Side-chain edits in a nanobody against a bacterial DUF523 protein

The site on this bacterial DUF523 domain-containing protein posed a mixed chemical problem. Aromatic and aliphatic side chains on its helices lay beside charged and amide groups, so a binder had to cover a greasy surface while accommodating its polar neighbours. All structures and effects described here came from computation, and none was measured in an experiment.

Target sequence: MKVGISGCLGFFKCRYDGDMCGDFDHNAVMDFLKNEFETDKIILMPVCPEQLGGLPTPRVQAEIIDGDGFDVWLNKARVINKNGEDVTAHFKRGANQILHFARKSGIKAFILKENSPSCGVKQIYSGEFDGVKKQGKGVTSALLEVSNIRIYSDENISGINSKEV

Starting nanobody: DVQLVESGGGSVQAGGSLRLSCAASGRDLPNYVFAWFRQAPGKEREFVVAILSIYGLTSYADSVKGRFTISVDNAKDTVYLQMNSLKPEDTAVYYCAAVHPLGGRGGEWDYWGLGTQVTVSS

Folding the sequences together gives this model.
Amino acid sequence: MKVGISGCLGFFKCRYDGDMCGDFDHNAVMDFLKNEFETDKIILMPVCPEQLGGLPTPRVQAEIIDGDGFDVWLNKARVINKNGEDVTAHFKRGANQILHFARKSGIKAFILKENSPSCGVKQIYSGEFDGVKKQGKGVTSALLEVSNIRIYSDENISGINSKEV
Amino acid sequence: DVQLVESGGGSVQAGGSLRLSCAASGRDLPNYVFAWFRQAPGKEREFVVAILSIYGLTSYADSVKGRFTISVDNAKDTVYLQMNSLKPEDTAVYYCAAVHPLGGRGGEWDYWGLGTQVTVSS
């Protein structure tokens, strides 16, 4: 079973600040995932939607304004960085690249970094750059969900230790 | 290079129904976000509903939820707005709008129709 995973969770330095957002005990994570998905074979496939969307590492931090990832896809919300630049197109491009890769590779599930404007599963930042969170999904998470690909918050996966913002 | 033509407006008594049509022409239409906006006399244009049909996404303004339904017929390149349980407050010119989801800044709509009048009398 192929499972996508946010690359900053112990695979590459792809956070906006050029660091990793966590690490993981490979054996513990694999044992957890084999039990969770009821299979003896898991292949982790790390991705970074923001890099695939053409954003550099490091990059200026961004948040979703006026909604969440669903609202971004409906042209009701935007992704704006701390410098006031509209990076919505980059986030959408990265999400489409992830979906295309998932379909081509047979990936049926993703483990995604919570609170990320791309990958947040249950929560994202408010859009006011104030450290406050709101309920909602990131741009990639929203696209994957409506495309019938299972999404999991990294916070619910045993063996993953991620940094808080 | 996308053109939008609304039709189906008219006069109806409160509690009645109307169905608006937006005939679209252009390339790659199934990938577009379509929306309806409305503008009553002396008021700002307001959002009514949007659809991104390839992903089954819709969002309705609170004032129309449960009464209005958007749909797309991709074989006819036509967007519909079924308006039920109409109220005098729904009286406005209704505009069809479109934007390519990968091309835009959020909140800006690149293509607009000329509108169709809806009048709801009490």

Residues are numbered sequentially along each chain, not by an antibody scheme, and belong to the nanobody unless marked as the target's. Each round edited the incumbent, the best design up to that point.

Round 1 tried Y55F+L102A. Y55 in CDR2 lay against target L143 and V146, and L102 in CDR3 against target W73, K92 and N96. The variant was predicted to bind more weakly and was dropped. F55 kept both partners while A102 held none steadily, making the shortened side chain the likelier cause.

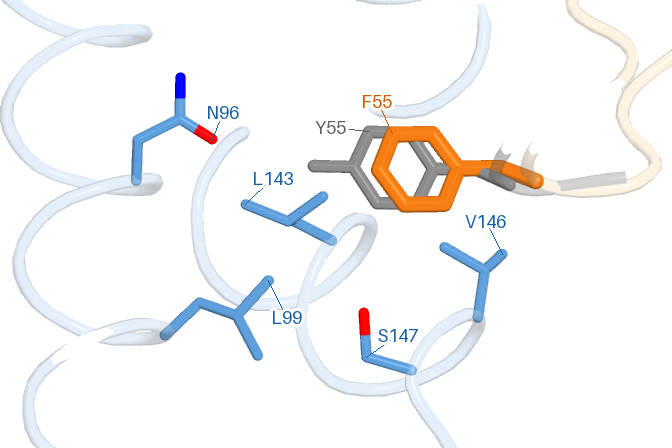
Y55F near target L99, L143 and V146, with the old side chain gray, the new one orange and target residues blue. The close-ups each come from a single predicted structure, whose polar contacts are dashed; the text counts only contacts that most of the models share.

Round 2 made I51V+L57W in CDR2. I51 grazed target L74, and L57 rested on target F70, L74 and V146. Predicted binding was far weaker. V51 remained marginal, while W57 added target W73 and A142. The added contacts did not explain the loss, though the indole may have been too bulky.

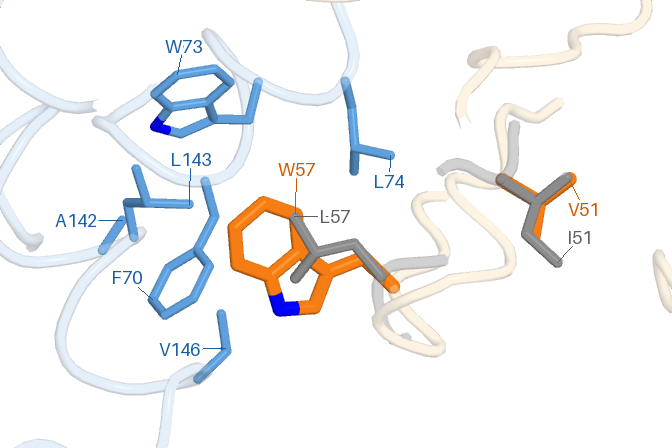
L57W and I51V with target F70, W73, L74 and V146.

In round 3, I51T+S59W changed the marginal I51 and a serine hydrogen-bonded to target K76. This design was expected to bind more weakly. T51 still only brushed target L74, and W59 lay on target L74 and K76 without the hydrogen bond, possibly a poor exchange.

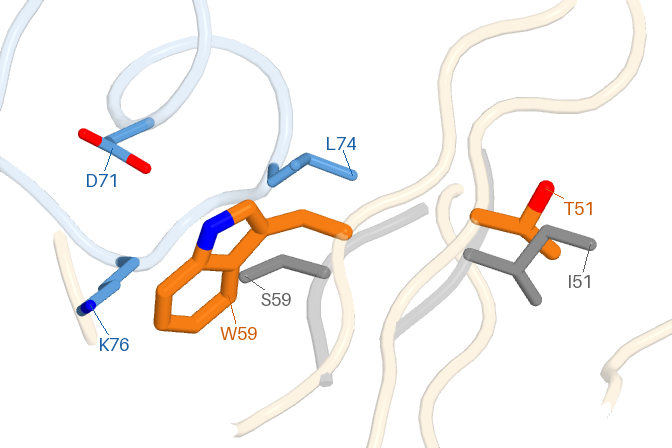
S59W and I51T with target D71, L74 and K76.

Round 4 combined L52M+S59T+R105Q. L52 touched target W73, S59 bonded to target K76, and R105 skimmed target N75 and D86. Predicted binding hardly changed, and the starting design stayed. M52 kept its partner and Q105 remained peripheral. T59 traded its bond for contact with target L74, suggesting that the bond was replaceable.

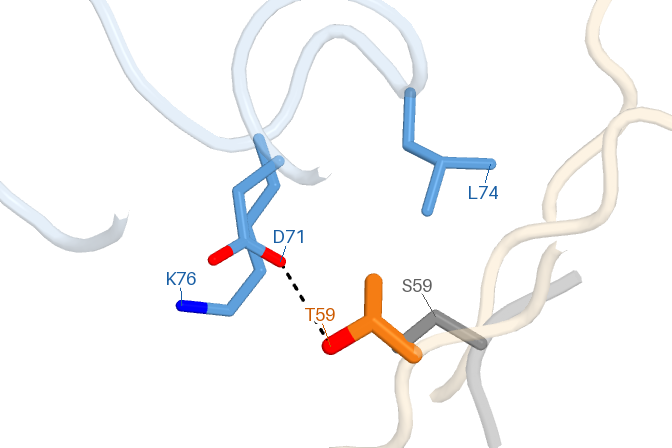
S59T with target D71, L74 and K76.

Round 5 introduced L102I+G106E. L102 met target W73, K92 and N96, while G106 only grazed target N75, A77, R78 and D86. Predicted to bind more tightly, the variant became the incumbent. I102 kept the same partners, and E106 reached target T88 and formed a salt bridge with target K92, a plausible source of the gain.

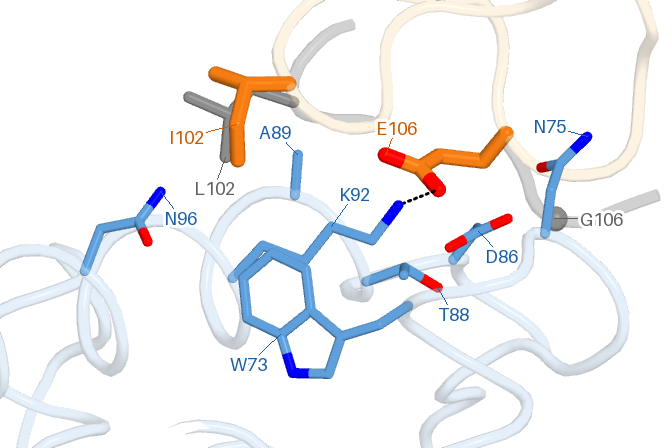
G106E and L102I with target W73, T88, K92 and N96.

Round 6 applied L52I+Y55W+R105Y. L52 contacted target W73, Y55 covered target L143 and V146, and R105 brushed target N75. The modelled binding weakened. I52 shifted to target L74, W55 added target W73, and Y105 found no steady partner. I102 also lost target K92, so the edits may have disturbed the wider fit.

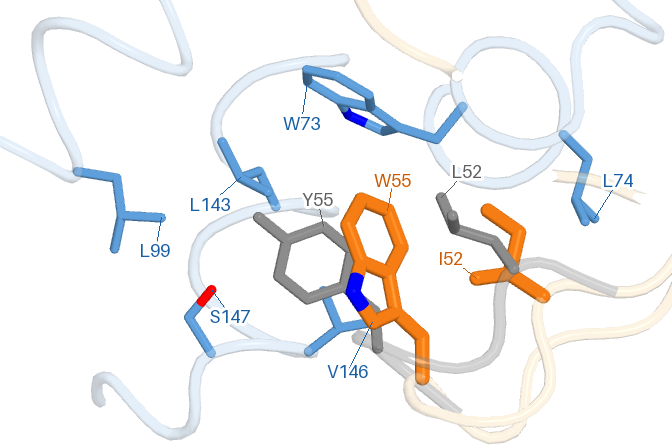
Y55W and L52I with target W73, L74, L143 and V146.

Round 7 tested L52I+I102L+W109Q. L52 and I102 shared target W73, and W109 lay against target N75. The variant was predicted to bind far more weakly and could not be placed reliably. Because I52 and L102 had each appeared in placeable designs, suspicion fell on the lost tryptophan, although no variant isolated it.

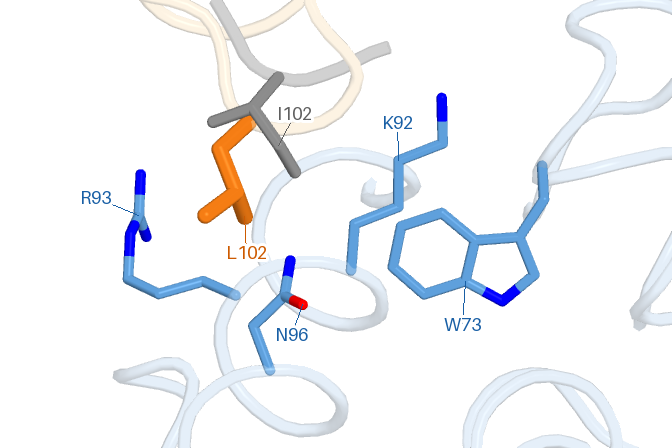
I102L with target W73, K92, R93 and N96.

In round 8, V33W+L52Y+S59D replaced residues touching target L74, W73 and K76, respectively. Much weaker binding was predicted, with no dependable model of the complex. Two larger rings may have crowded the interface, but there were no contacts to confirm this.

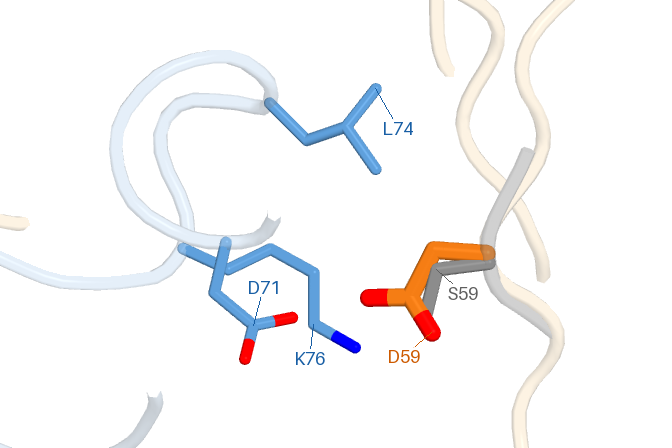
S59D, laid onto the earlier design's pose, with target D71, L74 and K76.

Round 9 made P101L+I102A+E106G. P101 and I102 both lay on target W73, and E106 paired with target K92. The design was computed to bind more weakly. L101 kept a backbone hydrogen bond to target K92 but left target W73, A102 only grazed target A89, and the salt bridge vanished. Any of these losses could have contributed.

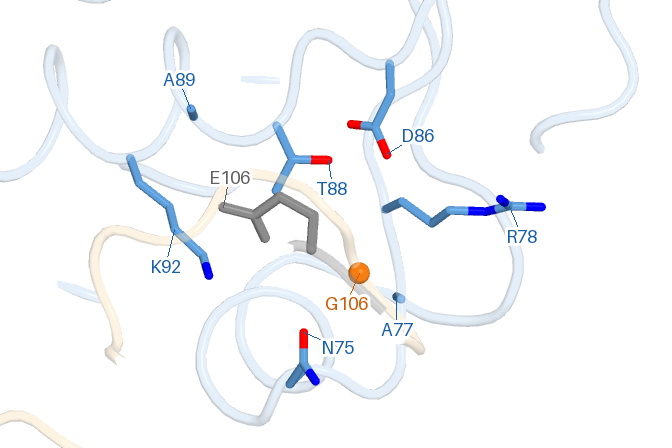
E106G with target D86, T88, A89 and K92.

Round 10 edited the same partners of target W73 and K92 with P101F+I102L+E106G. This variant was predicted to bind more tightly and became the incumbent. F101 and L102 both contacted target W73, the G106 backbone bonded to target D86, and Y55 gained target L99. Two edits restored starting residues, leaving P101F alone responsible for the advance over the start, probably because its ring suited the target's tryptophan.

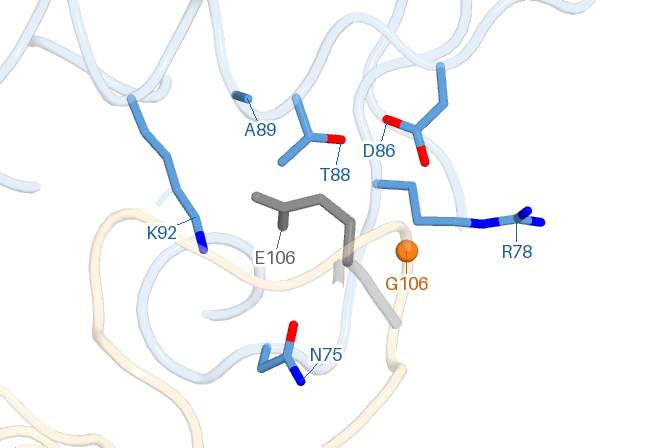
E106G with target N75, R78, D86 and K92.

Round 11 tried L57N+G106R, where L57 covered target F70, L74 and V146 and G106 bonded to target D86. Predicted affinity fell sharply. N57 scarcely reached its partners, R106 lost the backbone bond, and Y55 left target L99. A polar amide was probably a poor match for this hydrophobic patch, though the arginine may have shared the blame.

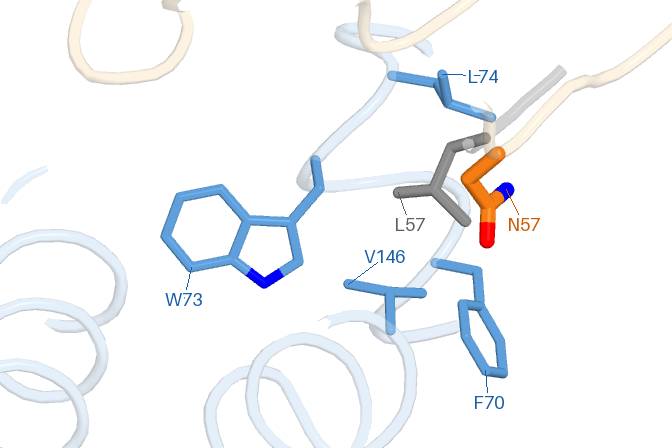
L57N with target F70, W73, L74 and V146.

Round 12 combined F101Y+G103S+R105I. F101 lay on target W73, the G103 backbone bonded to target K92, and R105 skimmed target D86. Binding was predicted to be about the same, so the incumbent stayed. Y101 kept the ring contact and added a hydrogen bond to target N96, perhaps offsetting the bond that S103 lost. I105 remained peripheral.

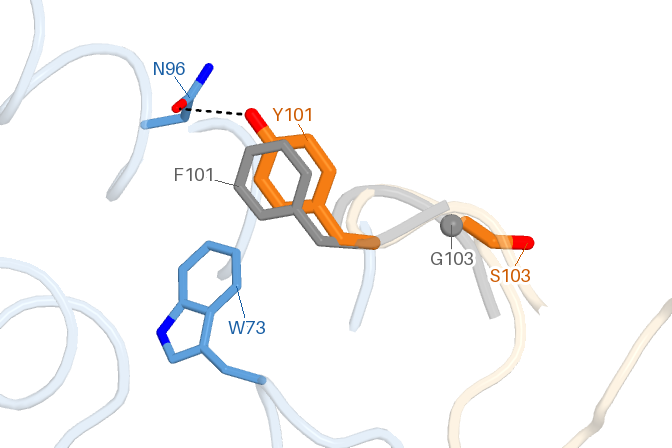
F101Y and G103S with target W73 and N96.

In round 13, S59E+F101T altered partners of target K76 and W73. The result was expected to bind far more weakly. E59 formed a salt bridge with target K76 but sat near the like charge of target D71. T101 and L102 both lost target W73, although L52 picked it up. Repulsion and poorer CDR3 packing were both plausible causes.

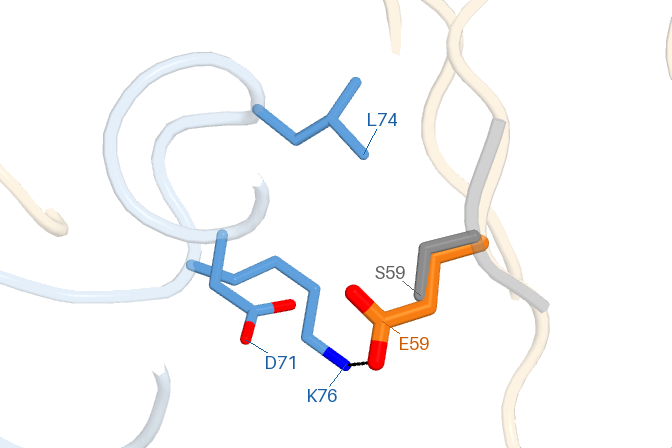
S59E with target D71, L74 and K76.

Round 14 applied V33Y+G104F+E108R. V33 in CDR1 touched target L74, G104 grazed target N75, and the E108 backbone bonded to that same asparagine. Computed binding was far weaker, and no reliable arrangement emerged. As in round 8, a large ring at position 33 may not have fitted, but neither round tested this alone.

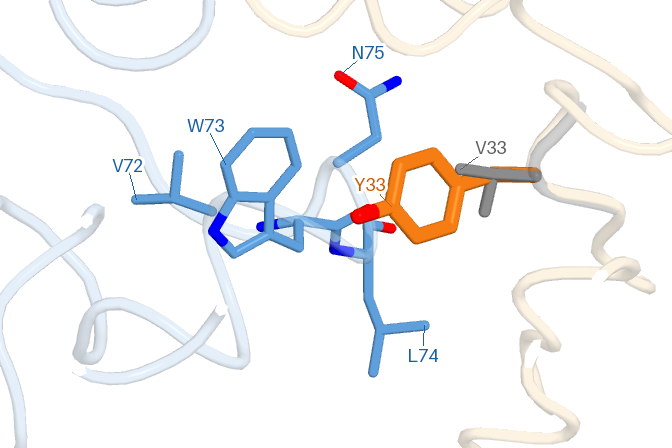
V33Y, laid onto the earlier design's pose, with target W73, L74 and N75.

Round 15 tested L57M+R105Y. L57 rested on target F70, L74 and V146, and R105 brushed target D86. With predicted affinity essentially level, the edits were not kept. M57 held all of leucine's partners and added target W73, while Y105 only grazed target R78. A flexible, nonpolar chain apparently substituted well for leucine.

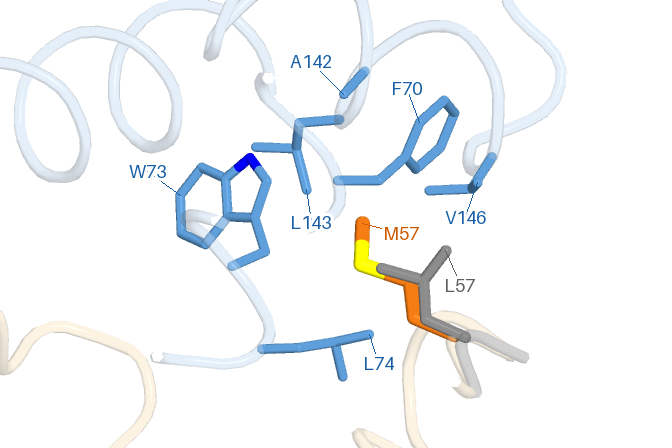
L57M with target F70, W73, L74 and V146.

Round 16 introduced R105P+G107K. R105 made only glancing contact with target D86, as did G107 with target N75 and R78. Tighter binding was predicted, and the variant became the incumbent. P105 settled against target D86. K107 lay along target K76, A77 and R78, made a backbone bond to target N75 and formed a salt bridge with target D66. The lysine's reach, a loop stiffened by proline, or both may have helped.

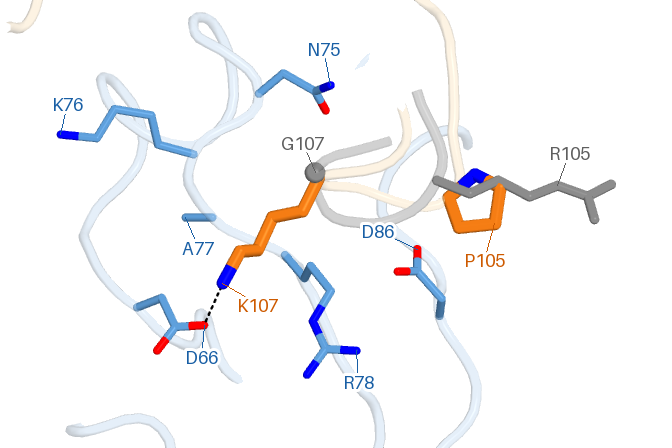
G107K and R105P with target D66, N75, R78 and D86.

Round 17 made F101E+L102E. Both original residues contacted target W73, and L102 also met target K92, R93 and N96. The variant was predicted to bind more weakly. Both glutamates hydrogen-bonded to target N96 but left target W73, suggesting that these polar bonds did not repay the lost hydrophobic packing.

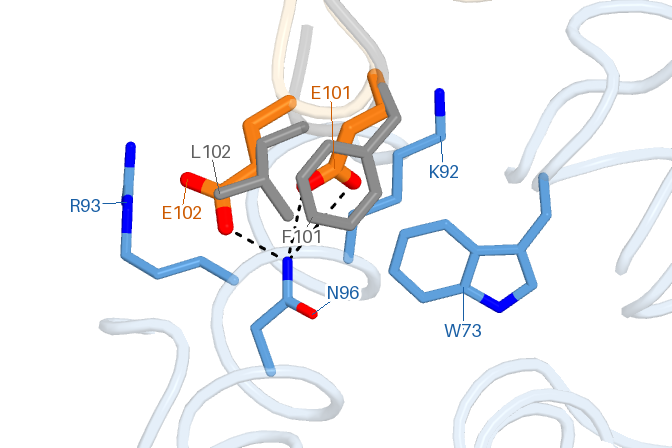
L102E and F101E with target W73, K92, R93 and N96.

Round 18 tried F101R+G103E+K107G. F101 lay on target W73, G103 bonded to target K92, and K107 paired with target D66. Predicted binding was little changed, and the incumbent stood. The ring contact and the lysine's salt bridge disappeared, but R101 bonded to target N96 and E103 formed a salt bridge with target R93. These gains may have balanced the losses.

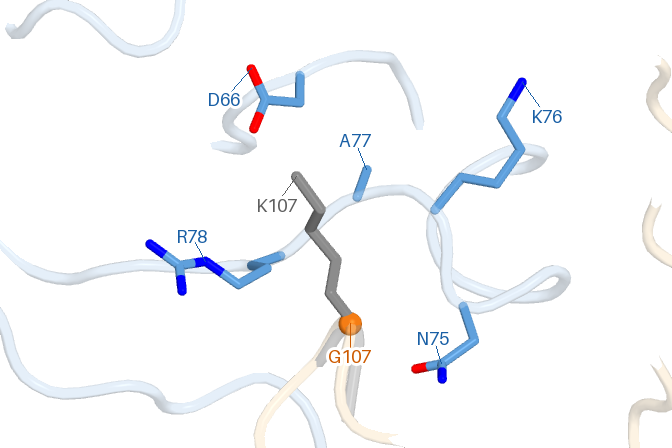
K107G with target D66, N75, K76 and R78.

The best design came from round 16. It carried P101F+R105P+G107K and was predicted to bind far more tightly than the starting nanobody, through a confidently modelled interface.

Final sequence: DVQLVESGGGSVQAGGSLRLSCAASGRDLPNYVFAWFRQAPGKEREFVVAILSIYGLTSYADSVKGRFTISVDNAKDTVYLQMNSLKPEDTAVYYCAAVHFLGGPGKEWDYWGLGTQVTVSS

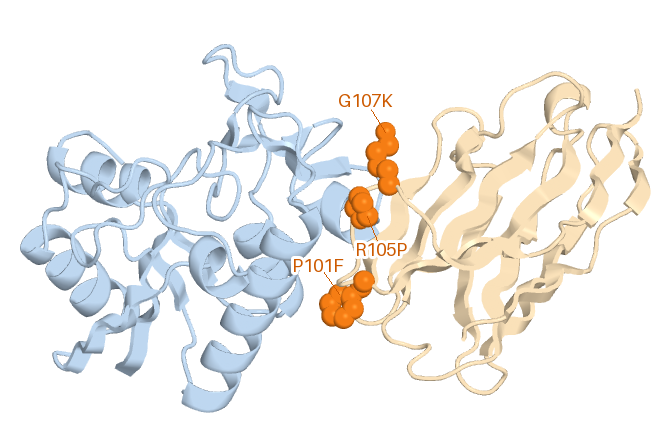
The whole final complex, with the target pale blue, the nanobody pale orange and the side chains that differ from the start as orange spheres.

Overall, the predictions favored hydrophobic cover for the target's helices: an aromatic ring at nanobody position 101 and leucine or isoleucine at 102 against target W73, and leucine or methionine at 57 against target F70, L74 and V146, with Y55 alongside. Around target L74, N75 and K76, they favored keeping V33, W109 and a small hydroxyl side chain at 59. P105 and K107 together suited the polar edge near target D66 and D86, although a design with other polar contacts did about as well without F101 or K107. With the caution that these edits came in combinations, the predictions argued against large rings at 33, 57 or 59, asparagine at 57, an acid at 59, and alanine or glutamate at 102.